Mutating a minibinder against a YdhG-like protein

The target was a YdhG-like domain-containing protein from Actinomycetes, possibly a single domain of a longer chain. Its binding site spanned strands and loops, mixing basic side chains with aromatic and aliphatic ones.

Target sequence: MTMNRNSEVDAFMETVGHPQKEAVEYLRAVILEAEPELTEQVKWNAPSFCRDGTDRITFQLKSRDVQLIFHRGVAVKDDAATFSFEDPSGLLKWRTADRGLVTFKDLDDIKAHEEAFVGLVGRWVRA

Starting binder, a helical miniprotein of 84 residues: MSMFEKILALVRKLGVPAMMADAIIAFYEDIKPLASEEVLLEFFKNILERIKKEGKTEKEREKLAYKYLDELEERLEAEAEANQ

A model of the two together, with the target as the first chain:
């Protein structure tokens, strides 16, 4: 099911020159298929995935690797100091208590960790 | 404090969305050998102040931020090459 794809993001990606563009598009598809409730938009110069009007996962295309920022949207969260999220996969590298980075080198790296990543996405967007 | 934490603190002090810190740190990783942290933080502060003044919407501010960060990177790379 691909009802959550956005043609504006498709058009944006056509303009993108990223060394790992195929891997980025693959990962974008994995996210959208795994979580039908997510919508997508272009924000912060990249595809960004939203739940309930809040951006939760956003690509970082400046990096030469395939990078995703896991975050809790625009507003400062007053529970950030007590926020707790377990990632048994080890994929999420924390920047703060409630913001983190997932990095894949290439498509093979994504495929090697895909099951764990899909599990992480599902838990994260409901956290 | 890590550089990300310093950038995030700056972004929050200026009332800019936190995601801007994630954008800025990506540029910092490419330009960090070209200037000191203190100099780069001052450049980032000036860019953030400028986009708040010039951008009317969040989308405009994002576009301006990427433009000014690209220009900063180009400037610092050119200065480094000229000093070879």
């Amino acid at each position: 099911m691909t009802m959550n794809r956005n043609s504006e993001v498709d058009a944006f990606m056509e303009t993108v020159g990223h060394p790992q563009k195929e891997a980025v598009e693959y990962l974008r598809a994995v996210i959208l298929e795994a979580e039908p409730e997510l919508t997508e938009q272009v924000k912060w110069n990249a595809p960004s995935f939203c739940r309930d009007g809040t951006d939760r996962i956003t690509f970082q295309l400046k990096s030469r690797d395939v990078q995703l920022i896991f975050h809790r949207g625009v507003a400062v969260k007053d529970d950030a100091a007590t926020f707790s999220f377990e990632d048994p996969s080890g994929l999420l590298k924390w920047r703060t208590a409630d913001r983190g980075l997932v990095t894949f080198k290439d498509l093979d790296d994504i495929k090697a960790h895909e099951e764990a990543f899909v599990g992480l996405v599902g838990r994260w967007v409901r956290a | 404090m890590s550089m990300f934490e310093k950038i995030l603190a700056l972004v929050r002090k200026l009332g800019v969305p936190a995601m801007m810190a994630d954008a800025i740190i990506a540029f910092y990783e490419d330009i960090k050998p070209l200037a000191s942290e203190e100099v780069l933080l001052e450049f980032f502060k000036n860019i953030l102040e400028r986009i708040k003044k010039e951008g009317k919407t969040e989308k405009e501010r994002e576009k301006l931020a990427y433009k000014y960060l690209d220009e900063l990177e180009e400037r610092l790379e050119a200065e480094a090459e000229a000093n070879q």

The target's strands supplied Lys43, Thr58, Ile69, Arg95, Thr96 and Arg99 to the site, and its loops supplied Trp44, Asn45, Gln60, Lys62, His71 and Val74. All structures and changes in binding described here were computed, and none was measured. Each mutant was made from the incumbent, the best design up to that point, and compared with it. Mutations always refer to the binder.

Mutant 1. Methionine 19, in helix 2, was changed to glutamine. It had packed against the target's Trp44, Thr58, Ile69 and His71. Predicted affinity was lower, and the starting design remained the incumbent. The glutamine kept Trp44, reached Val74 and hydrogen-bonded to His71, but left Thr58 and Ile69. A polar amide probably suited this largely nonpolar pocket less well than a thioether.

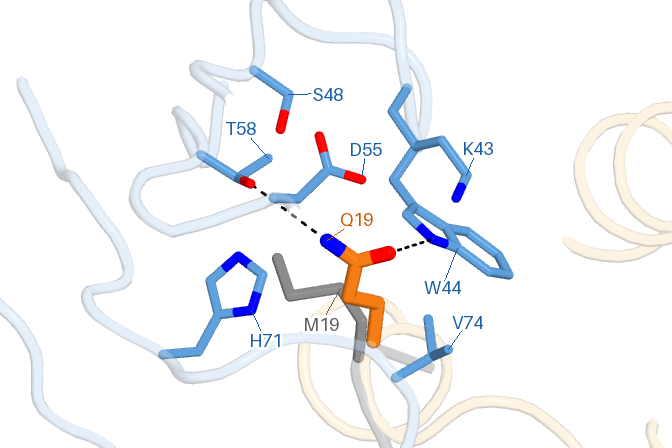
Methionine 19 to glutamine near target Trp44, Thr58, His71 and Val74, with the old side chain gray, the new one orange and target residues blue. Only one of the repeated predictions is pictured each time, with dashes for its possible hydrogen bonds; the description keeps to bonds found in a majority of the models.

Mutant 2. Glutamate 73 in helix 4, which formed a salt bridge with the target's Lys62, became phenylalanine. The calculation strongly disfavored this. The ring found no steady partner. Binder Tyr66 and Asp70 took up contacts with Lys62, but Asp30 lost its bridge to that lysine and Asp22 its backbone hydrogen bond to target Gln60. Removing the charge apparently unsettled the surrounding polar network.

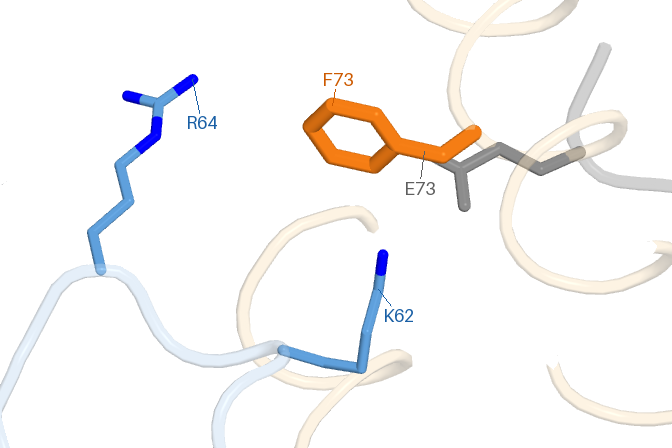
Glutamate 73 to phenylalanine, with target Lys62 and Arg64.

Mutant 3. Tyrosine 66 to phenylalanine removed a helix 4 hydroxyl. The tyrosine had packed on the target's Trp44 and Asn45 and hydrogen-bonded to the Trp44 backbone. Predicted affinity rose, and this mutant became the incumbent. The ring kept its packing without the hydrogen bond, suggesting that the bond had not repaid the cost of taking the hydroxyl out of water.

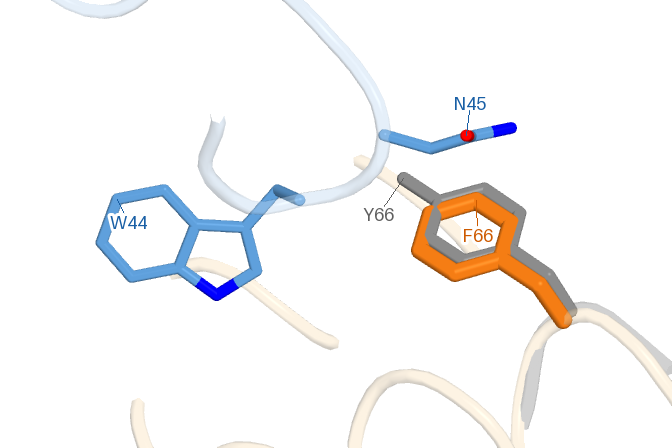
Tyrosine 66 to phenylalanine, beside target Trp44 and Asn45.

Mutant 4. Methionine 20 in helix 2, which only grazed the target's Trp44, was shortened to alanine. Predicted affinity was much lower. The alanine made no steady contact, and other contacts shifted: binder Phe4, Pro17 and Asp22 lost interactions with Arg95, Val74 and Gln60, respectively, while Asp30 moved against target Ser63 and Arg64. The methionine's own faint contact did not explain so large a change.

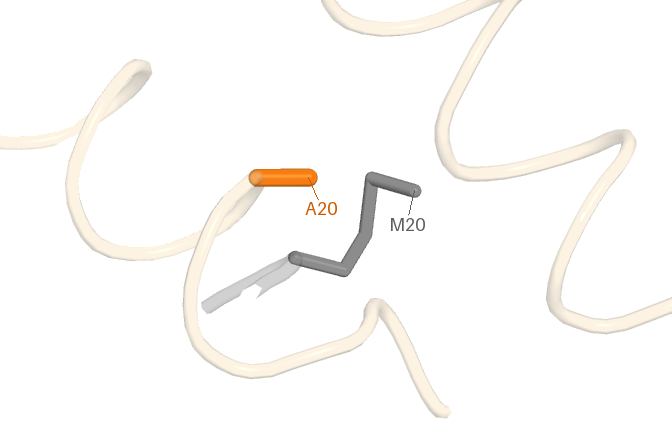
Methionine 20 to alanine, with no target residue near enough to be drawn.

Mutant 5. In helix 4, glutamate 58 was changed to phenylalanine. In the incumbent it formed a salt bridge with the target's Lys43. The mutant was heavily disfavored by the calculation. It could not be placed reliably on the target, so whether the lost charge or the added bulk mattered remained unclear.

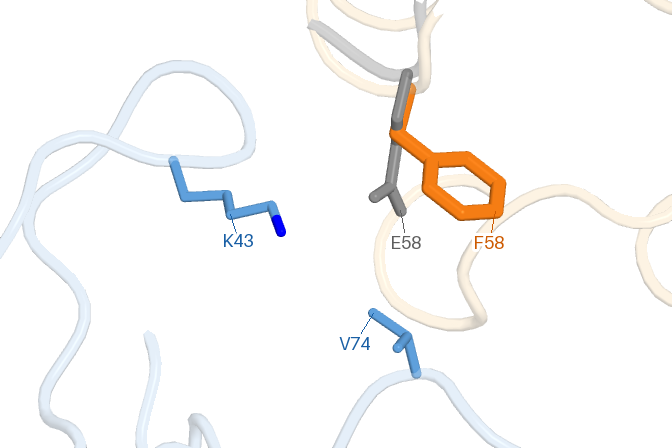
Glutamate 58 to phenylalanine, laid onto the earlier design's pose, with target Lys43 and Val74.

Mutant 6. Phenylalanine 4 in helix 1 lay against the target's Arg95, Thr96 and Arg99, and was replaced with methionine. Predicted affinity fell sharply. The methionine held only Arg95. Binder Ala18 and Ile25 moved against the arginines, while Asp30 and Glu58 lost their salt bridges and Asp22 its bond to Gln60. A broad nonpolar ring probably covered the arginine side chains better than a flexible chain could.

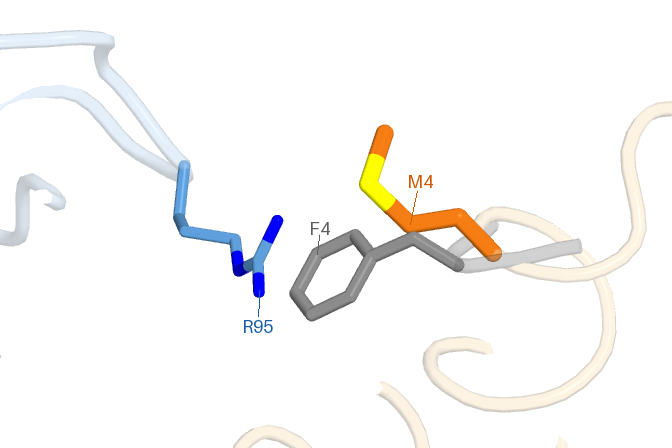
Phenylalanine 4 to methionine, with the old binder laid onto the new pose beside target Arg95.

Mutant 7. Methionine 19, seated among the target's Trp44, Thr58, Ile69 and His71, was changed to tryptophan. The calculation disfavored it by a wide margin. No dependable binding arrangement emerged, plausibly because the rigid indole was too large for the pocket.

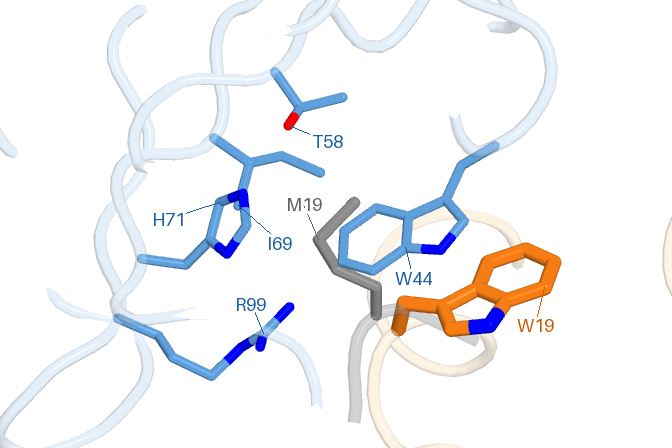
Methionine 19 to tryptophan, with target Trp44, Thr58, Ile69, His71 and Arg99.

Mutant 8. Phenylalanine 27 to tyrosine added a hydroxyl to a helix 2 ring that rested on the target's Lys62. This was favored by the calculation and became the incumbent, carrying Phe66 with it. The tyrosine packed on Lys62 as before, while binder Glu58 and Glu62 lost contact with target Lys43. These contacts offered no clear reason for the gain, though a hydroxyl may have suited the polar surroundings.

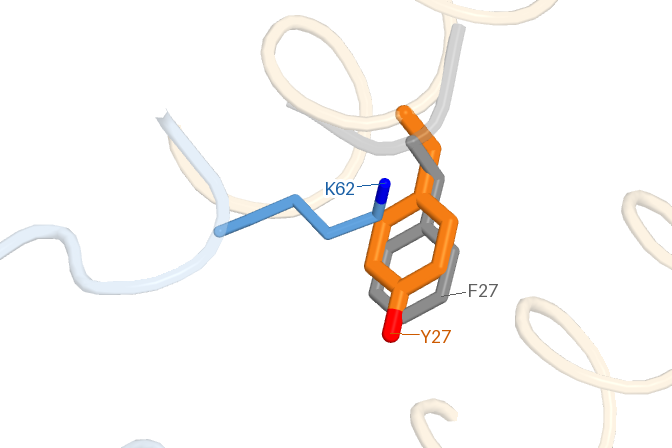
Phenylalanine 27 to tyrosine, beside target Lys62.

Mutant 9. Arginine 12 in helix 1, which brushed the target's Val76, became lysine. Predicted affinity was essentially unchanged, so the incumbent stayed. The lysine had no steady partner, and binder Glu62 regained its packing on Lys43. Either basic residue seemed acceptable at this peripheral position.

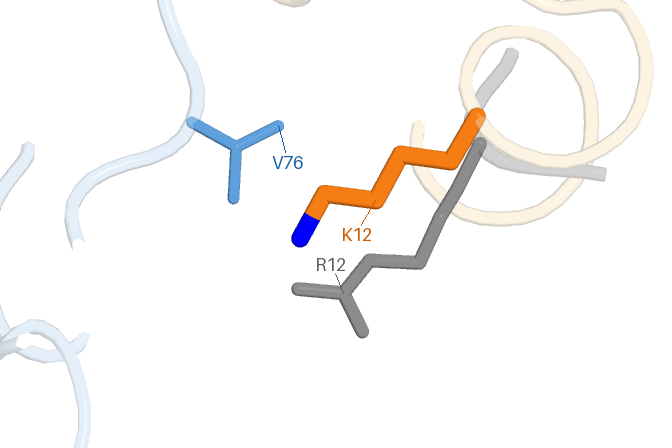
Arginine 12 to lysine, near target Val76.

Mutant 10. Alanine 26 in helix 2 packed on the target's Gln60 and Lys62, and was changed to proline. The calculation had no real preference, and the alanine was kept. Proline made the same contacts, and binder Glu62 gained a salt bridge to Lys43. Proline often strains a helix, but its compact ring appeared to fit here.

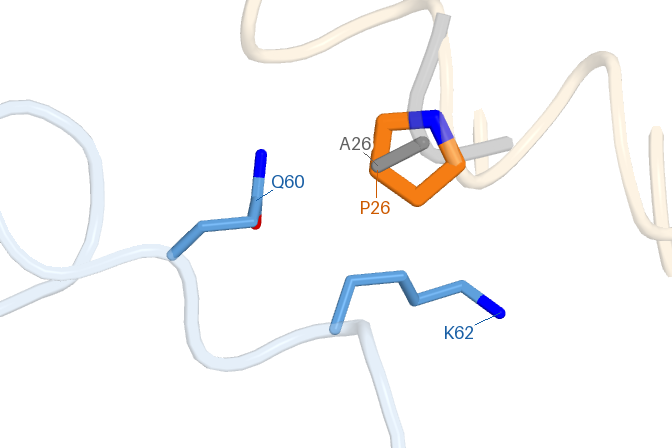
Alanine 26 to proline, against target Gln60 and Lys62.

Mutant 11. Tyrosine 27, lying on the target's Lys62, was replaced with glutamate. Predicted affinity dropped. The glutamate formed a salt bridge with the lysine, and binder Asp30 added packing there. Since Asp30 and Glu73 already paired with Lys62, another acid was probably worth less than a ring along its hydrocarbon chain.

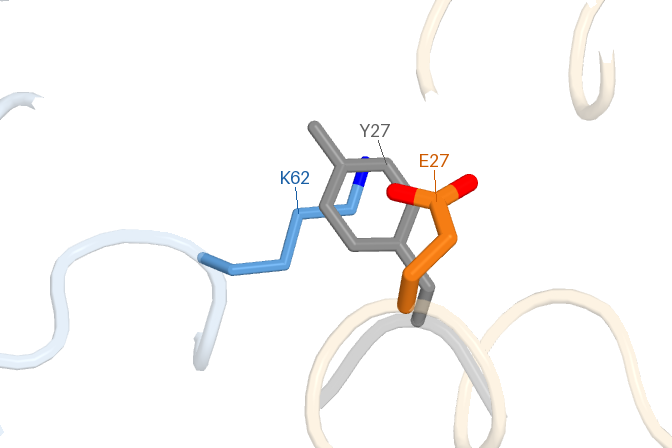
Tyrosine 27 to glutamate, beside target Lys62.

Mutant 12. Phenylalanine 4, which in this incumbent packed on the target's Arg95 and Arg99, became histidine. The calculation disfavored the mutation. Histidine only skimmed Arg95, and binder Ala18 and Ile25 again moved against the arginines. Taken with the methionine mutant, this suggested that the position needed a ring both broad and nonpolar.

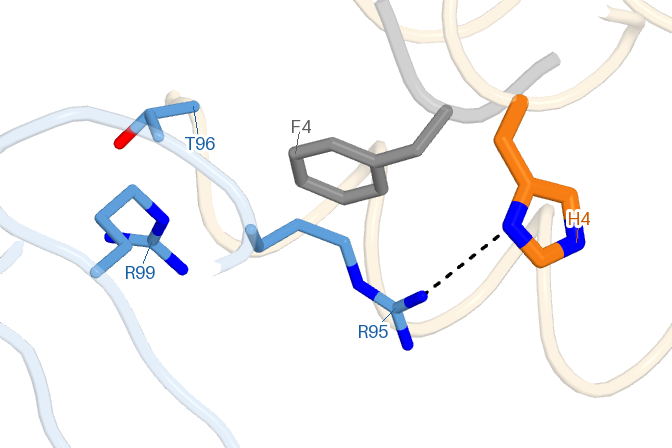
Phenylalanine 4 to histidine, with target Arg95, Thr96 and Arg99.

Mutant 13. The binder's glutamate 62, in helix 4, was changed to tryptophan. It had packed on the target's Trp44 and hydrogen-bonded to that residue's backbone. Predicted affinity was far lower. The indole still packed on Trp44, but the hydrogen bond was gone, and binder Pro17 left Val74. The carboxylate had probably anchored this loop by accepting a bond from its backbone NH, which an indole cannot do.

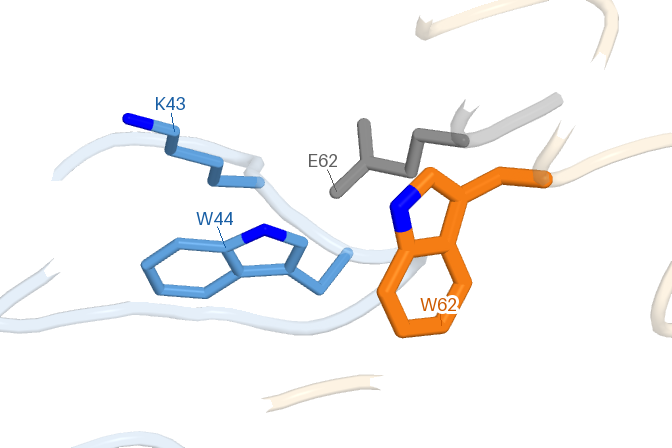
Glutamate 62 to tryptophan, with target Lys43 and Trp44.

Mutant 14. The same glutamate 62, with its packing and backbone bond to the target's Trp44, was changed to tyrosine. This was strongly disfavored by the calculation. The tyrosine packed on Trp44 and hydrogen-bonded to it, though no longer to its backbone, and binder Phe4 lost Arg99. Both aromatic replacements thus gave up the backbone bond, although their bulk or lack of charge could also have counted.

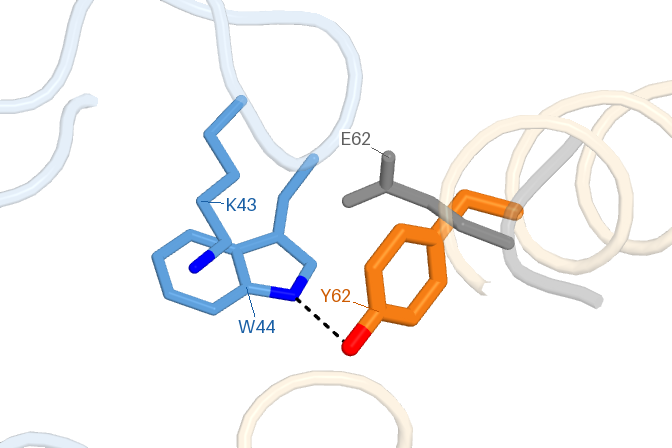
Glutamate 62 to tyrosine, with target Lys43 and Trp44.

Mutant 15. Isoleucine 25 in helix 2, in marginal contact with the target's Arg95, became leucine. Predicted affinity was higher, and Leu25 joined Tyr27 and Phe66 in a new incumbent. The contact with Arg95 stayed marginal, while binder Glu62 regained packing on Lys43. The contacts explained little, but leucine's greater helix propensity may have helped.

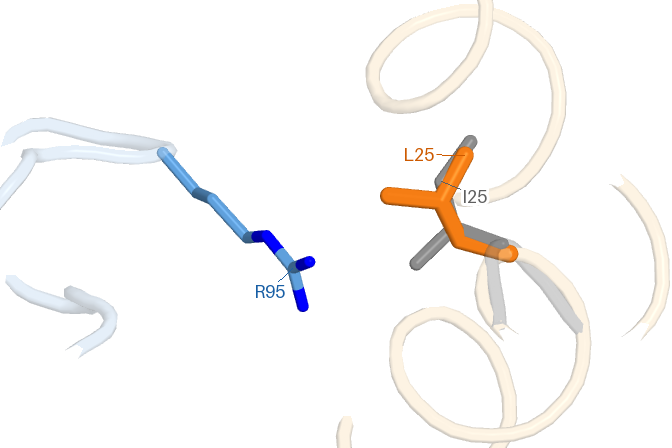
Isoleucine 25 to leucine, near target Arg95.

Mutant 16. Alanine 18 in helix 2 lightly touched the target's Arg99 and was replaced with glutamate. Predicted affinity hardly moved, and the mutation was not kept. The glutamate did form a salt bridge with Arg99, but binder Asp22 already paired with that arginine, perhaps leaving little to gain.

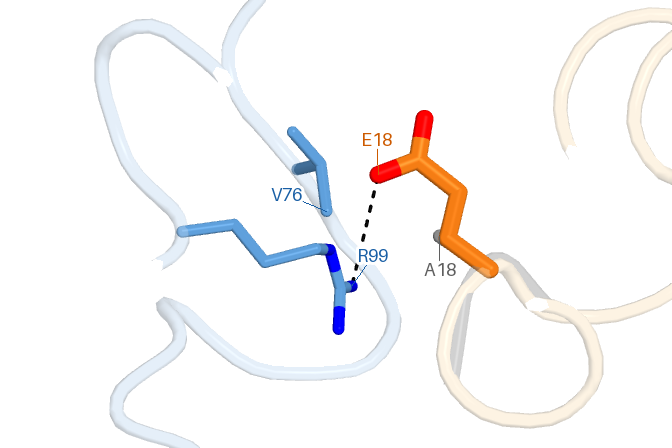
Alanine 18 to glutamate, with target Val76 and Arg99.

Mutant 17. Methionine 20 to alanine was tried again, now alongside Leu25 and Tyr27, with the methionine still just grazing the target's Trp44. This time predicted affinity stayed about level, and the incumbent stood. The alanine packed on Trp44, binder Arg12 reached target Val76 and Asp78, and Ala18 made a backbone-to-backbone hydrogen bond with Val74. The cost of this mutation apparently depended on the rest of the binder.

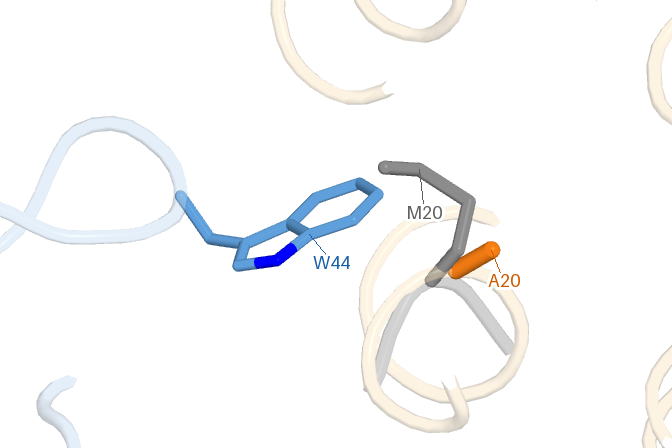
Methionine 20 to alanine, beside target Trp44.

Mutant 18. Aspartate 22 in helix 2 was lengthened to glutamate. It had formed salt bridges with the target's Arg95 and Arg99, packed on Ile69 and made a backbone hydrogen bond to Gln60. Predicted affinity was lower, so the aspartate stayed. All these contacts survived and so did not explain the loss, though the longer chain may have made them with poorer geometry.

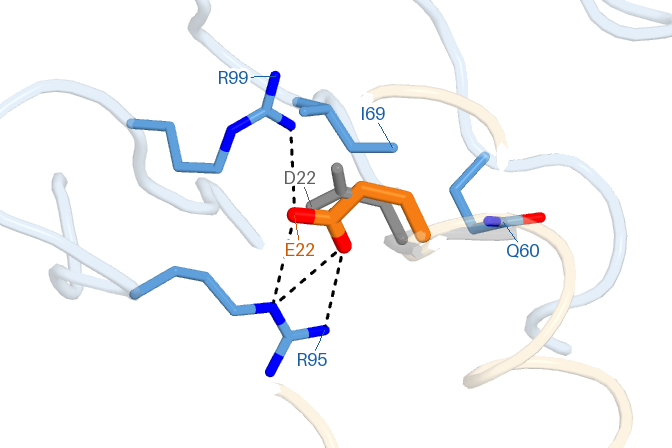
Aspartate 22 to glutamate, among target Gln60, Ile69, Arg95 and Arg99.

The best design overall was mutant 15, which combined tyrosine 66 to phenylalanine, phenylalanine 27 to tyrosine and isoleucine 25 to leucine. Its predicted affinity was far higher than that of the starting design, and its interface was modelled with confidence.

Final sequence: MSMFEKILALVRKLGVPAMMADAILAYYEDIKPLASEEVLLEFFKNILERIKKEGKTEKEREKLAFKYLDELEERLEAEAEANQ

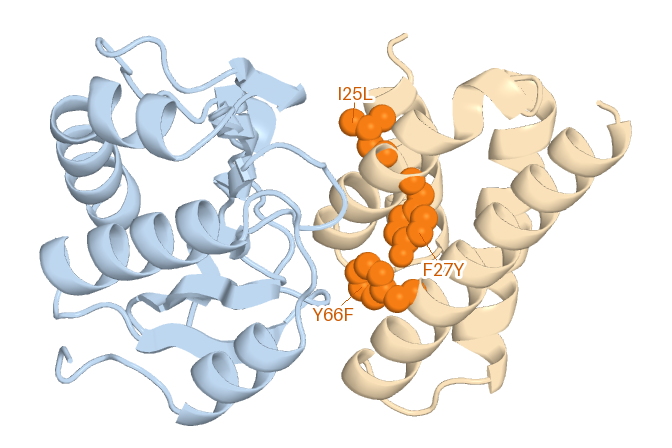
The final complex, with the target pale blue, the binder pale orange and the side chains that differ from the start as orange spheres.

Against this target, the predictions favored a flexible nonpolar methionine at binder position 19, in the pocket of Trp44, Thr58, Ile69 and His71, and a short acid at 22, facing Arg95 and Arg99. They favored phenylalanine at 4 against Arg95 and Thr96, and at 66 against Trp44 and Asn45, with glutamate at 62 bonding to the Trp44 backbone. The target's Lys62 was best served by tyrosine at 27 alongside the acids at 30 and 73, with alanine or proline at 26. Leucine was preferred to isoleucine at 25.

The changes to avoid, by these predictions, were a polar or bulky residue at 19, a longer acid at 22, loss of the phenyl ring at 4, and aromatic replacements for the glutamates at 58, 62 and 73. Shortening Met20 was risky, being tolerated in only one background. Extra salt bridges from positions 18 and 27 brought no predicted benefit, and the favored mutations were all conservative ones that preserved the existing packing.